The target is a DUF3168 domain-containing protein.

Target sequence: MNILPVVPTLRADPNVTALLGNNPLKVFEDIAPTGTAFPYAVWSVVTANPENNLDCAANIDHVSFQIVVYDSNQKRAYDIRAAIRTSLEPYCYVTSIHPNHFERILDTNVFGRGFDANWWLDR

Starting binder: GVKKIITFFGNYVKIIIEIEDAGKLKDPRIYRIVHLLRRAIKNLGLQIIELIVNVDSNGNLRIELIVKNADKSFSKSDKRRIRRSFRRLARRLQ

Folding the sequences together gives this model.
Amino acid sequence: MNILPVVPTLRADPNVTALLGNNPLKVFEDIAPTGTAFPYAVWSVVTANPENNLDCAANIDHVSFQIVVYDSNQKRAYDIRAAIRTSLEPYCYVTSIHPNHFERILDTNVFGRGFDANWWLDR
Amino acid sequence: GVKKIITFFGNYVKIIIEIEDAGKLKDPRIYRIVHLLRRAIKNLGLQIIELIVNVDSNGNLRIELIVKNADKSFSKSDKRRIRRSFRRLARRLQ
């Protein structure tokens, strides 16, 4: 399965790095390291569908992925999702916005804000 | 004791679990209970939308969940499966 250039794309965008850091950028595939401080984002591939002989269009690989921002600040989580979406939209199209996610375990609040998208890879 | 309330509405279910006399529970035990809840929900193929865990002034551990069934409402079979799963979990927590 091909690795999407999510991290390199976001790292090149100062609007994203202002929110998620730079070197390291707090964007992780599949799982963030234990103890990673908010805010951070996690992305993962959902499906990879090679476009072979199934339609009459050119062969373009479509990769479905999701990305979720986790933060203790609700507005900041929303703003980071918006910044990530703007940064990635030249390369993909958003297929759904995730429902708002909230957890409070004792004194700790976590807001999750994310979306699903399809990334197309030229052959 | 352990009490549970399960209420279905549209594509969602609200689950409330209350564990009495939990005022002395240490944080690792509470996080283990949360882990068991996350695992049960994952095994049912459902998504957590909201999870709130508090210890109230009476020393009871109260857990409130809102959980989503993708983009569809719950069938009668789905409801039965969910009720059964949380009944088993409640017995394990006693």

All structures and binding effects described here come from computation, not from measurement.

## Mutant 1

R38Q/K68S ranks far worse than the starting binder. Binder R38, on helix 1, originally forms a salt bridge with target E103, while K68, on strand 4, only grazes target P99. The mutant cannot be placed reliably on the target. Losing the charge pair is the likelier cause, although the two mutations are not separated.

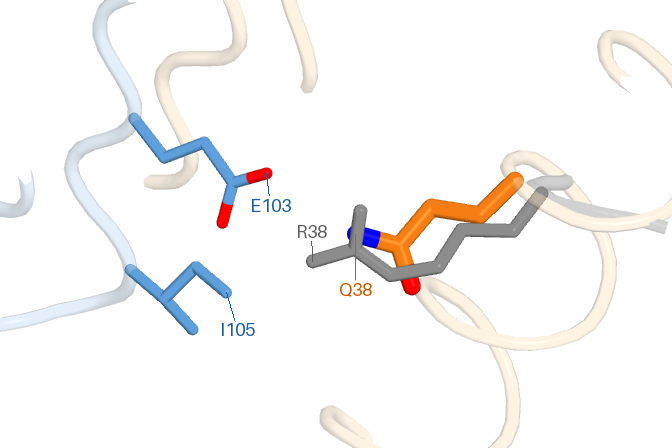
R38Q is shown near target E103 and I105, with the old side chain gray, the new one orange and target residues blue. The close-ups each come from a single predicted structure, whose polar contacts are dashed; the discussion ignores those that don't recur across predictions.

## Mutant 2

D27F/I49A greatly reduces predicted binding, leaving no dependable pose. In the starting binder, I49 on strand 3 rests against target P99 and shares a backbone hydrogen bond with target F102, whereas D27 on helix 1 merely brushes target L106. Alanine may offer too little surface to the proline, but the new phenylalanine could also contribute.

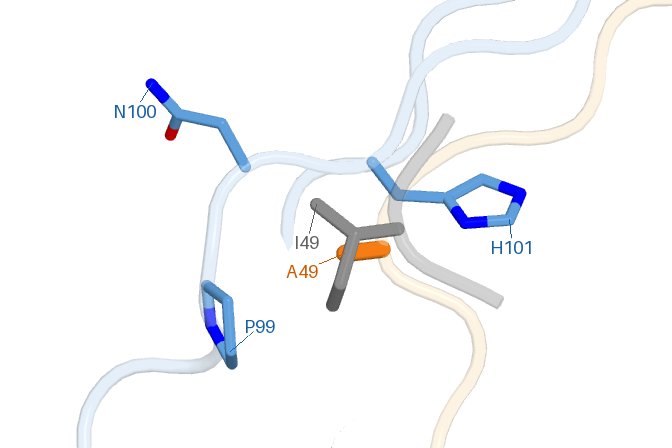
I49A is shown beside target P99, N100 and H101.

## Mutant 3

E50L/N54E outperforms the starting binder in silico and becomes the running best. On strand 3, E50 lies against target F102, while its replacement touches target H101 and F102 only lightly. Binder position 54 stays at the fringe of target R104 and L106, and V34 on helix 1 gains contact with target I105. Leucine is a reasonable neighbor for an aromatic ring, but these contacts do not establish which mutation helps.

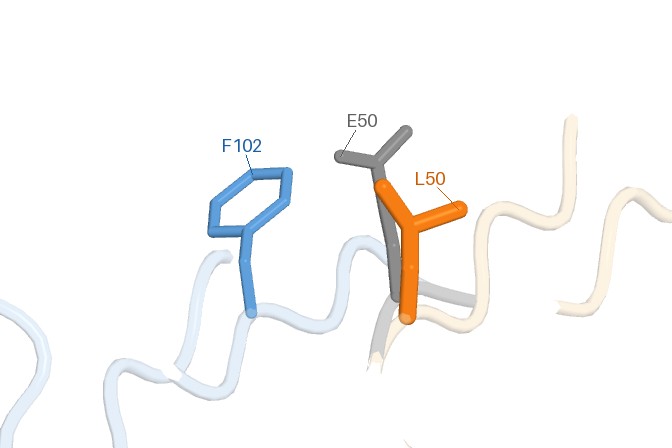
E50L is shown next to target F102.

## Mutant 4

R32E/H35N leaves predicted binding essentially unchanged and is not kept. Neither helix 1 position holds a steady target contact before or after mutation, which fits the result. Binder V34 loses its contact with target I105 at no evident cost.

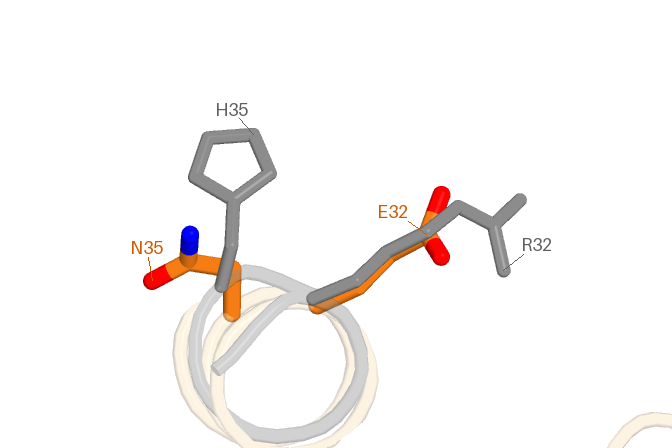
R32E/H35N is shown with no target residue close enough to draw.

## Mutant 5

Y31I/E54K is inferior to the running best by the score. Binder Y31, on helix 1, packs against target I105, which the smaller isoleucine scarcely reaches, and binder V34 also loses that contact. K54 retains only a glancing contact with target L106, while binder I52 settles against target R104. Thinner hydrophobic packing and a positive charge near that arginine are both plausible penalties.

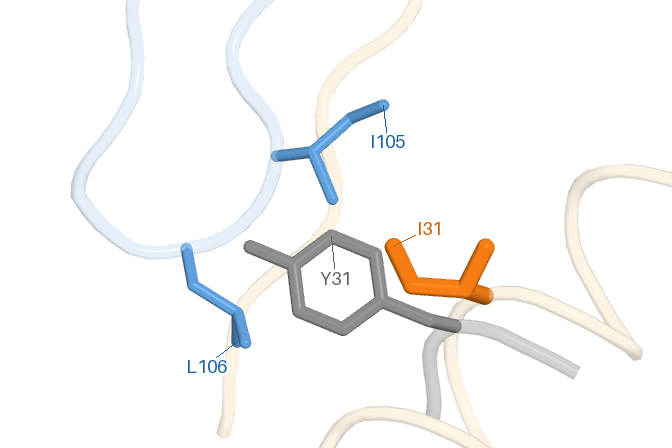
Y31I is shown with target I105 and L106.

## Mutant 6

R38Y/E54N ranks far worse and yields no reliable complex. E54N simply restores the starting residue at the edge of the interface, so suspicion falls on R38Y. Like glutamine, tyrosine lacks the positive charge needed for a salt bridge with target E103.

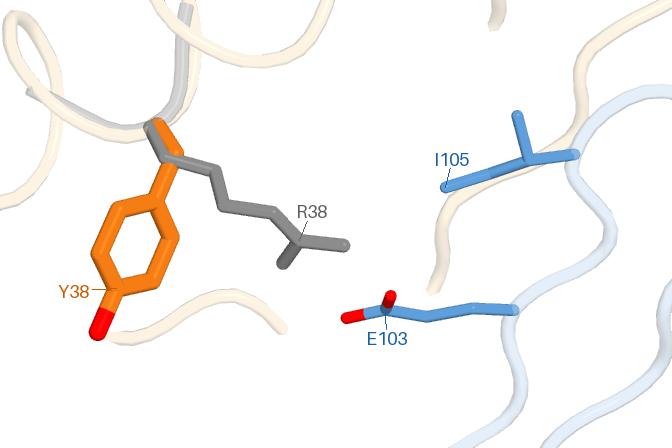
R38Y is laid onto the earlier design's pose beside target E103 and I105.

## Mutant 7

I49N/L50Q/I52E underperforms in silico. Binder N49 keeps the backbone pairing with target F102 and adds a hydrogen bond to target H101, but gives up the packing against target P99. Q50 remains peripheral. Binder E52 still leans on target F102, and both E52 and E54 now form salt bridges with target R104. These polar gains apparently fail to offset lost packing, including that of binder V34 against target I105.

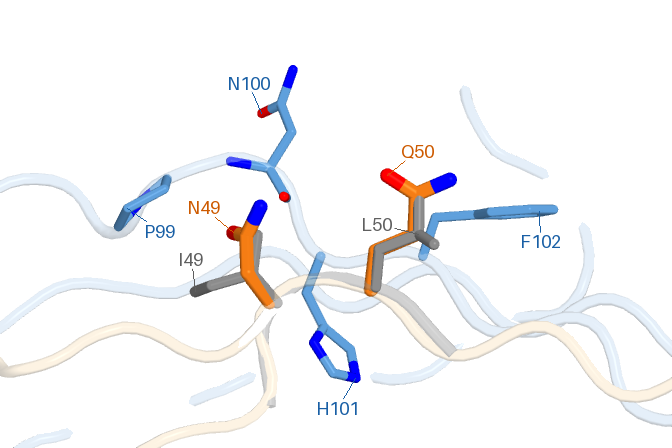
I49N/L50Q is shown along target P99, N100, H101 and F102.

## Mutant 8

I49T/L50V/I52D is far inferior by the score. Again the backbone pairing at binder position 49 survives and positions 52 and 54 form salt bridges with target R104. However, T49 no longer covers target P99, V50 only skims target F102, D52 leaves that ring for target R104, and V34 parts from target I105. Exposed charge pairs compete with water and may be poor substitutes for nonpolar contact.

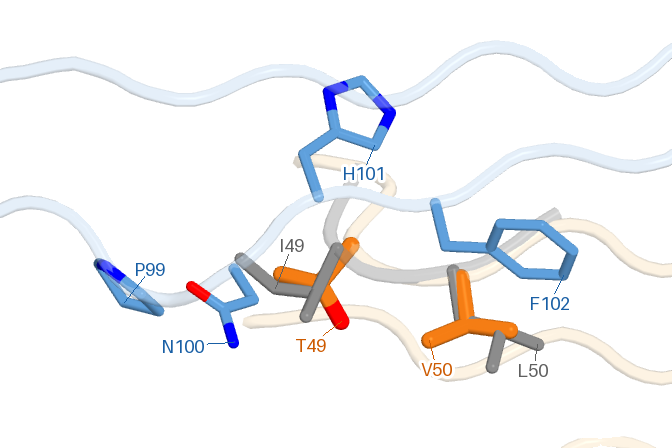
I49T/L50V is shown opposite target P99, N100, H101 and F102.

## Mutant 9

R38Y/I49Q/L51W sharply reduces predicted binding, and no trustworthy pose emerges. In the running best, L51 on strand 3 makes backbone hydrogen bonds with target F102 and R104 and packs against target E103 and I105. Tryptophan may crowd this site, but the mutant also removes the arginine paired with target E103 and the isoleucine against target P99, so the damage cannot be apportioned.

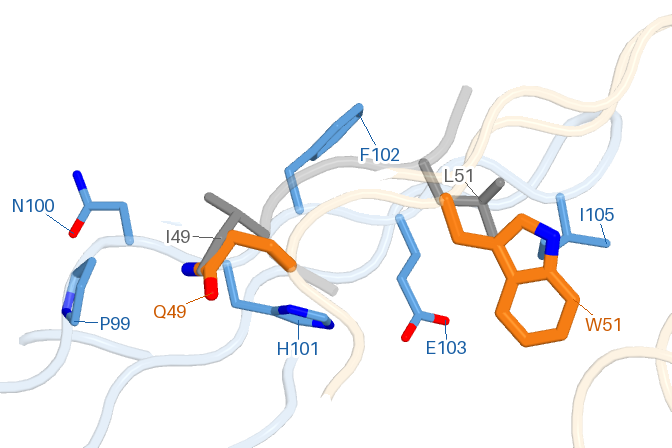
I49Q/L51W is shown with target P99 through E103 and I105.

## Mutant 10

I49M/L51K ranks far worse, with no convincing placement on the target. Methionine preserves nonpolar character at the position facing target P99. Lysine is the more drastic change, introducing a charge where leucine meets target E103 and I105. The cost of partly burying that charge may outweigh any attraction to the glutamate.

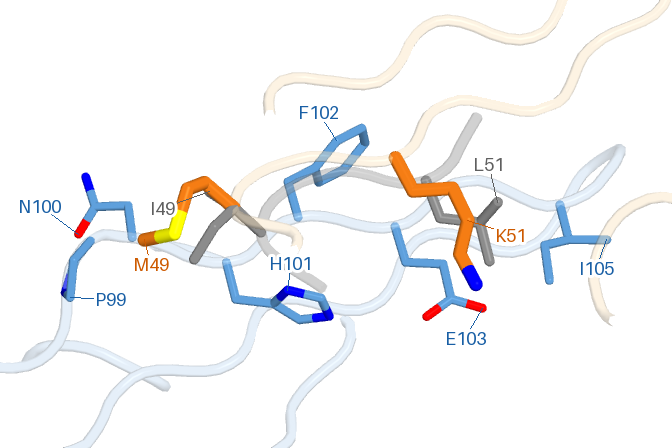
I49M/L51K is shown near target P99 through E103 and I105.

## Mutant 11

I49L/V53T reduces predicted binding. Binder L49 preserves the contacts with target P99 and F102. On strand 3, V53 pairs with the backbone of target R104 and L106 and packs against target I105; threonine still hydrogen bonds to the first two but loses the packing. Binder L51 also loses contact with target I105, although D27 and Y31 gain packing against target L106. Poorer coverage of target I105 is a plausible explanation.

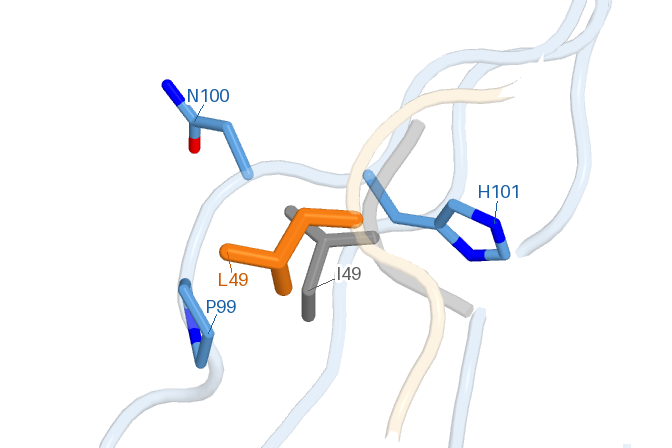
I49L is shown beside target P99, N100 and H101.

## Mutant 12

Y31L/I48R underperforms the running best in silico. Binder I48, on strand 3, hardly reaches target H101 and E103, whereas arginine forms a salt bridge with the latter. Meanwhile, binder L31 loses most of tyrosine's contact with target I105. Together with mutant 5, this suggests that the aromatic ring is useful, though neither mutant isolates it.

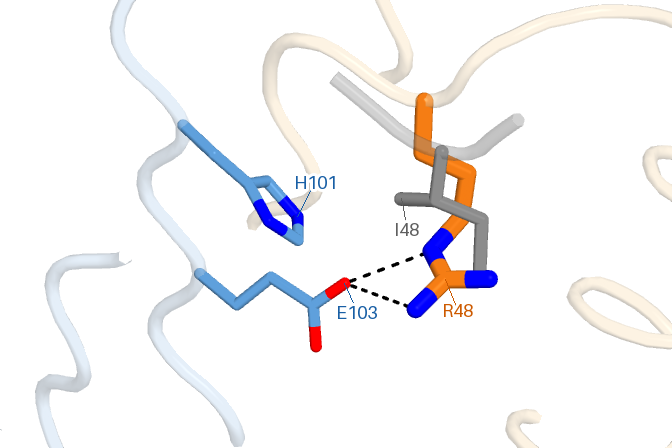
I48R is shown with target H101 and E103.

## Mutant 13

V34I/I48L ranks about level with the running best, which stays in place. Binder I34 meets target I105 as valine does, and L48 remains marginal to target H101 and E103. Both conservative mutations appear tolerated, even though binder I52 loses its packing against target F102.

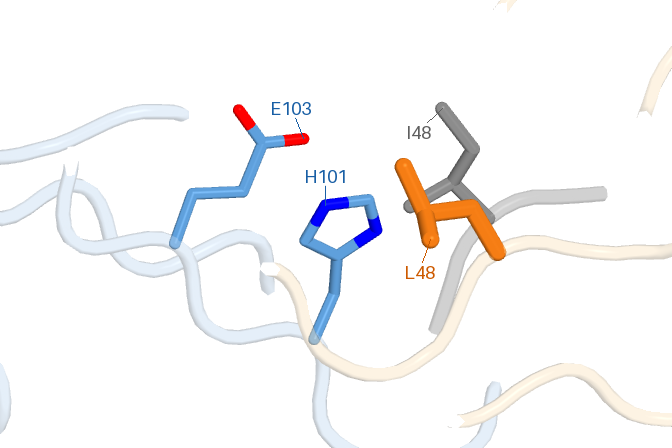
I48L is shown near target H101 and E103.

## Mutant 14

G45R/Q47Y is superior by the score and becomes the running best. Neither original residue has a steady target contact. Now R45, in a binder loop, lies against target V46 and A48 and hydrogen bonds to the backbone of target T47 and A48. Y47, on strand 3, packs against target H98 and P99 and hydrogen bonds to target D116.

The pose also shifts: binder H35, R38 and K42 meet target I31, Y70 and Q66, respectively, while binder L51 leaves target I105. Both new side chains combine packing surface with a polar tip, and the broader interface probably accounts for the gain.

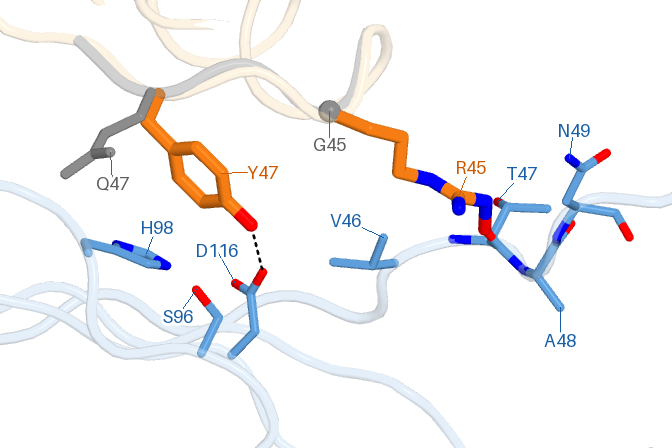
G45R/Q47Y is shown with the old binder laid onto the new pose, near target V46 through N49, S96, H98 and D116.

## Mutant 15

I49R/L50E ranks worse. Binder R49 keeps the contacts with target P99 and F102 and adds a hydrogen bond to the backbone of target N100. L50 packs against target F102 in the shifted pose, but glutamate only brushes it. That loss may contribute, although the effects of the two mutations are entangled.

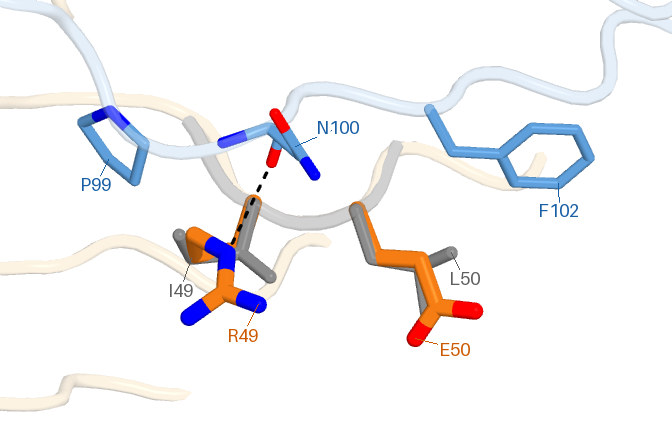
I49R/L50E is shown beside target P99, N100 and F102.

## Mutant 16

D27K/H35N/R39F improves predicted binding, and all three helix 1 mutations are carried forward. Binder K27 drops a faint contact with target L106. N35 stays against target I31 and adds a hydrogen bond to the backbone of target A32. F39 packs against target D30 and I31, where arginine has no steady contact.

The aromatic surface and the amide's hydrogen bond could both help. H35N makes no steady contact in mutant 4, before the pose shifts, illustrating how a mutation's role can depend on its background.

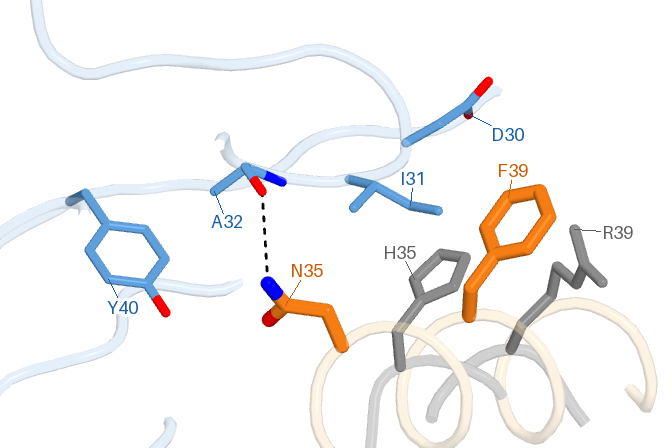
H35N/R39F is shown with target D30, I31, A32 and Y40.

## Mutant 17

V34N/I48H underperforms severely in silico and has no reliable pose. In the running best, V34 packs against target I105 and I48 against target H101. Both replacements are more polar, and asparagine seems particularly ill suited to a hydrocarbon neighbor, but either could be responsible.

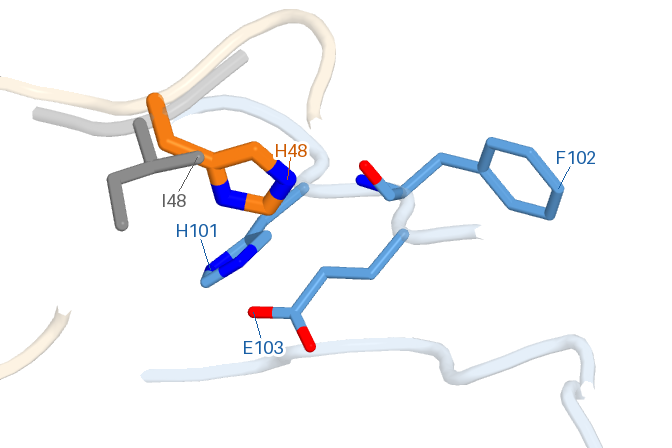
I48H is laid onto the earlier design's pose near target H101, F102 and E103.

## Mutant 18

K42M/I49R is about equal by the score and is not adopted. On helix 1, M42 lies against target S44 and Q66 just as lysine does, suggesting that the long chain matters more than its charge. Binder R49 repeats the contacts seen in mutant 15, so a charged residue that still covers target P99 can be accommodated.

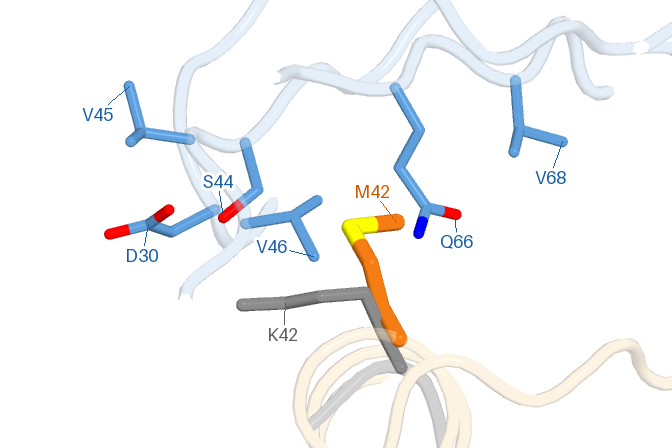
K42M is shown among target D30, S44, V45, V46, Q66 and V68.

## Mutant 19

K42M/L50E leaves predicted binding about the same, and the running best stands. Binder M42 again preserves lysine's contacts. E50 largely withdraws from target F102, but binder I52 gains contact with that ring, perhaps compensating. I49R and L50E are thus each tolerated alongside K42M, so their joint penalty in mutant 15 may reflect the combination or the earlier background.

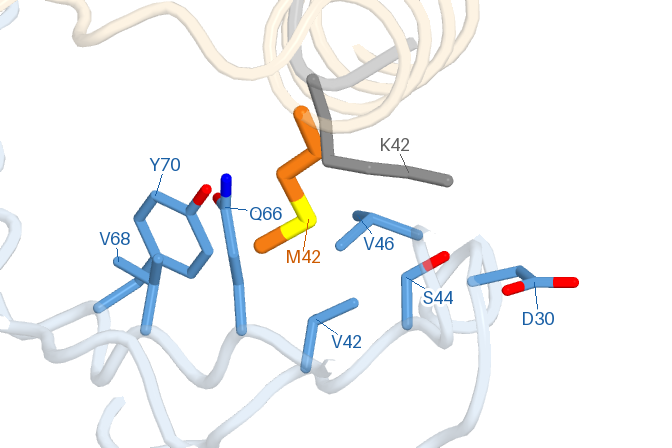
K42M is shown among target D30, V42, S44, V46, Q66, V68 and Y70.

## The final design

Mutant 16 is the overall best. It carries D27K/H35N/R39F/G45R/Q47Y/E50L/N54E, ranks far better than the starting binder and has a confidently predicted interface.

Final sequence: GVKKIITFFGNYVKIIIEIEDAGKLKKPRIYRIVNLLRFAIKNLRLYIILLIVEVDSNGNLRIELIVKNADKSFSKSDKRRIRRSFRRLARRLQ

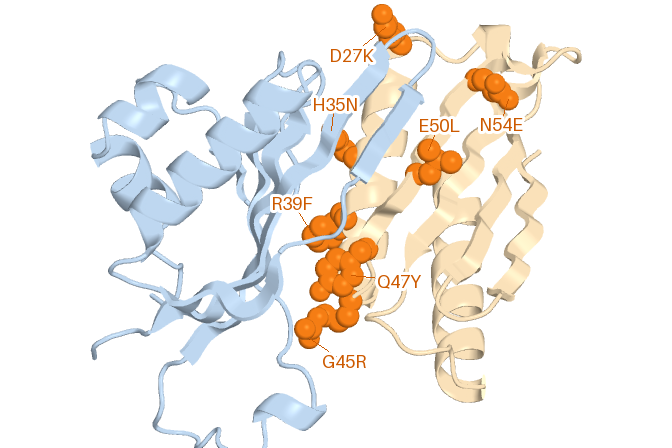
The final complex is shown with the target pale blue, the binder pale orange and side chains that differ from the start as orange spheres.

The predictions favor a binder strand whose positions 49, 51 and 53 pair with the backbone of target F102, R104 and L106. Around it, they favor nonpolar packing: binder Y31, V53 and valine or isoleucine at 34 against target I105, I30 against target L106, leucine at 51, and enough side chain at 49 to cover target P99. Binder R38 supplies the salt bridge to target E103, and every mutant lacking it ranks far worse.

Beyond this core, the better-ranked designs extend the interface with binder R45 and Y47, which both pack and hydrogen bond, and with N35 and aromatic F39 beside target I31. Binder positions 42 and 50 allow some variation. Because the mutations come in groups, individual preferences remain inferences, but the predictions argue against polar residues facing target I105, very bulky or charged residues at binder position 51, and trading nonpolar packing for extra salt bridges.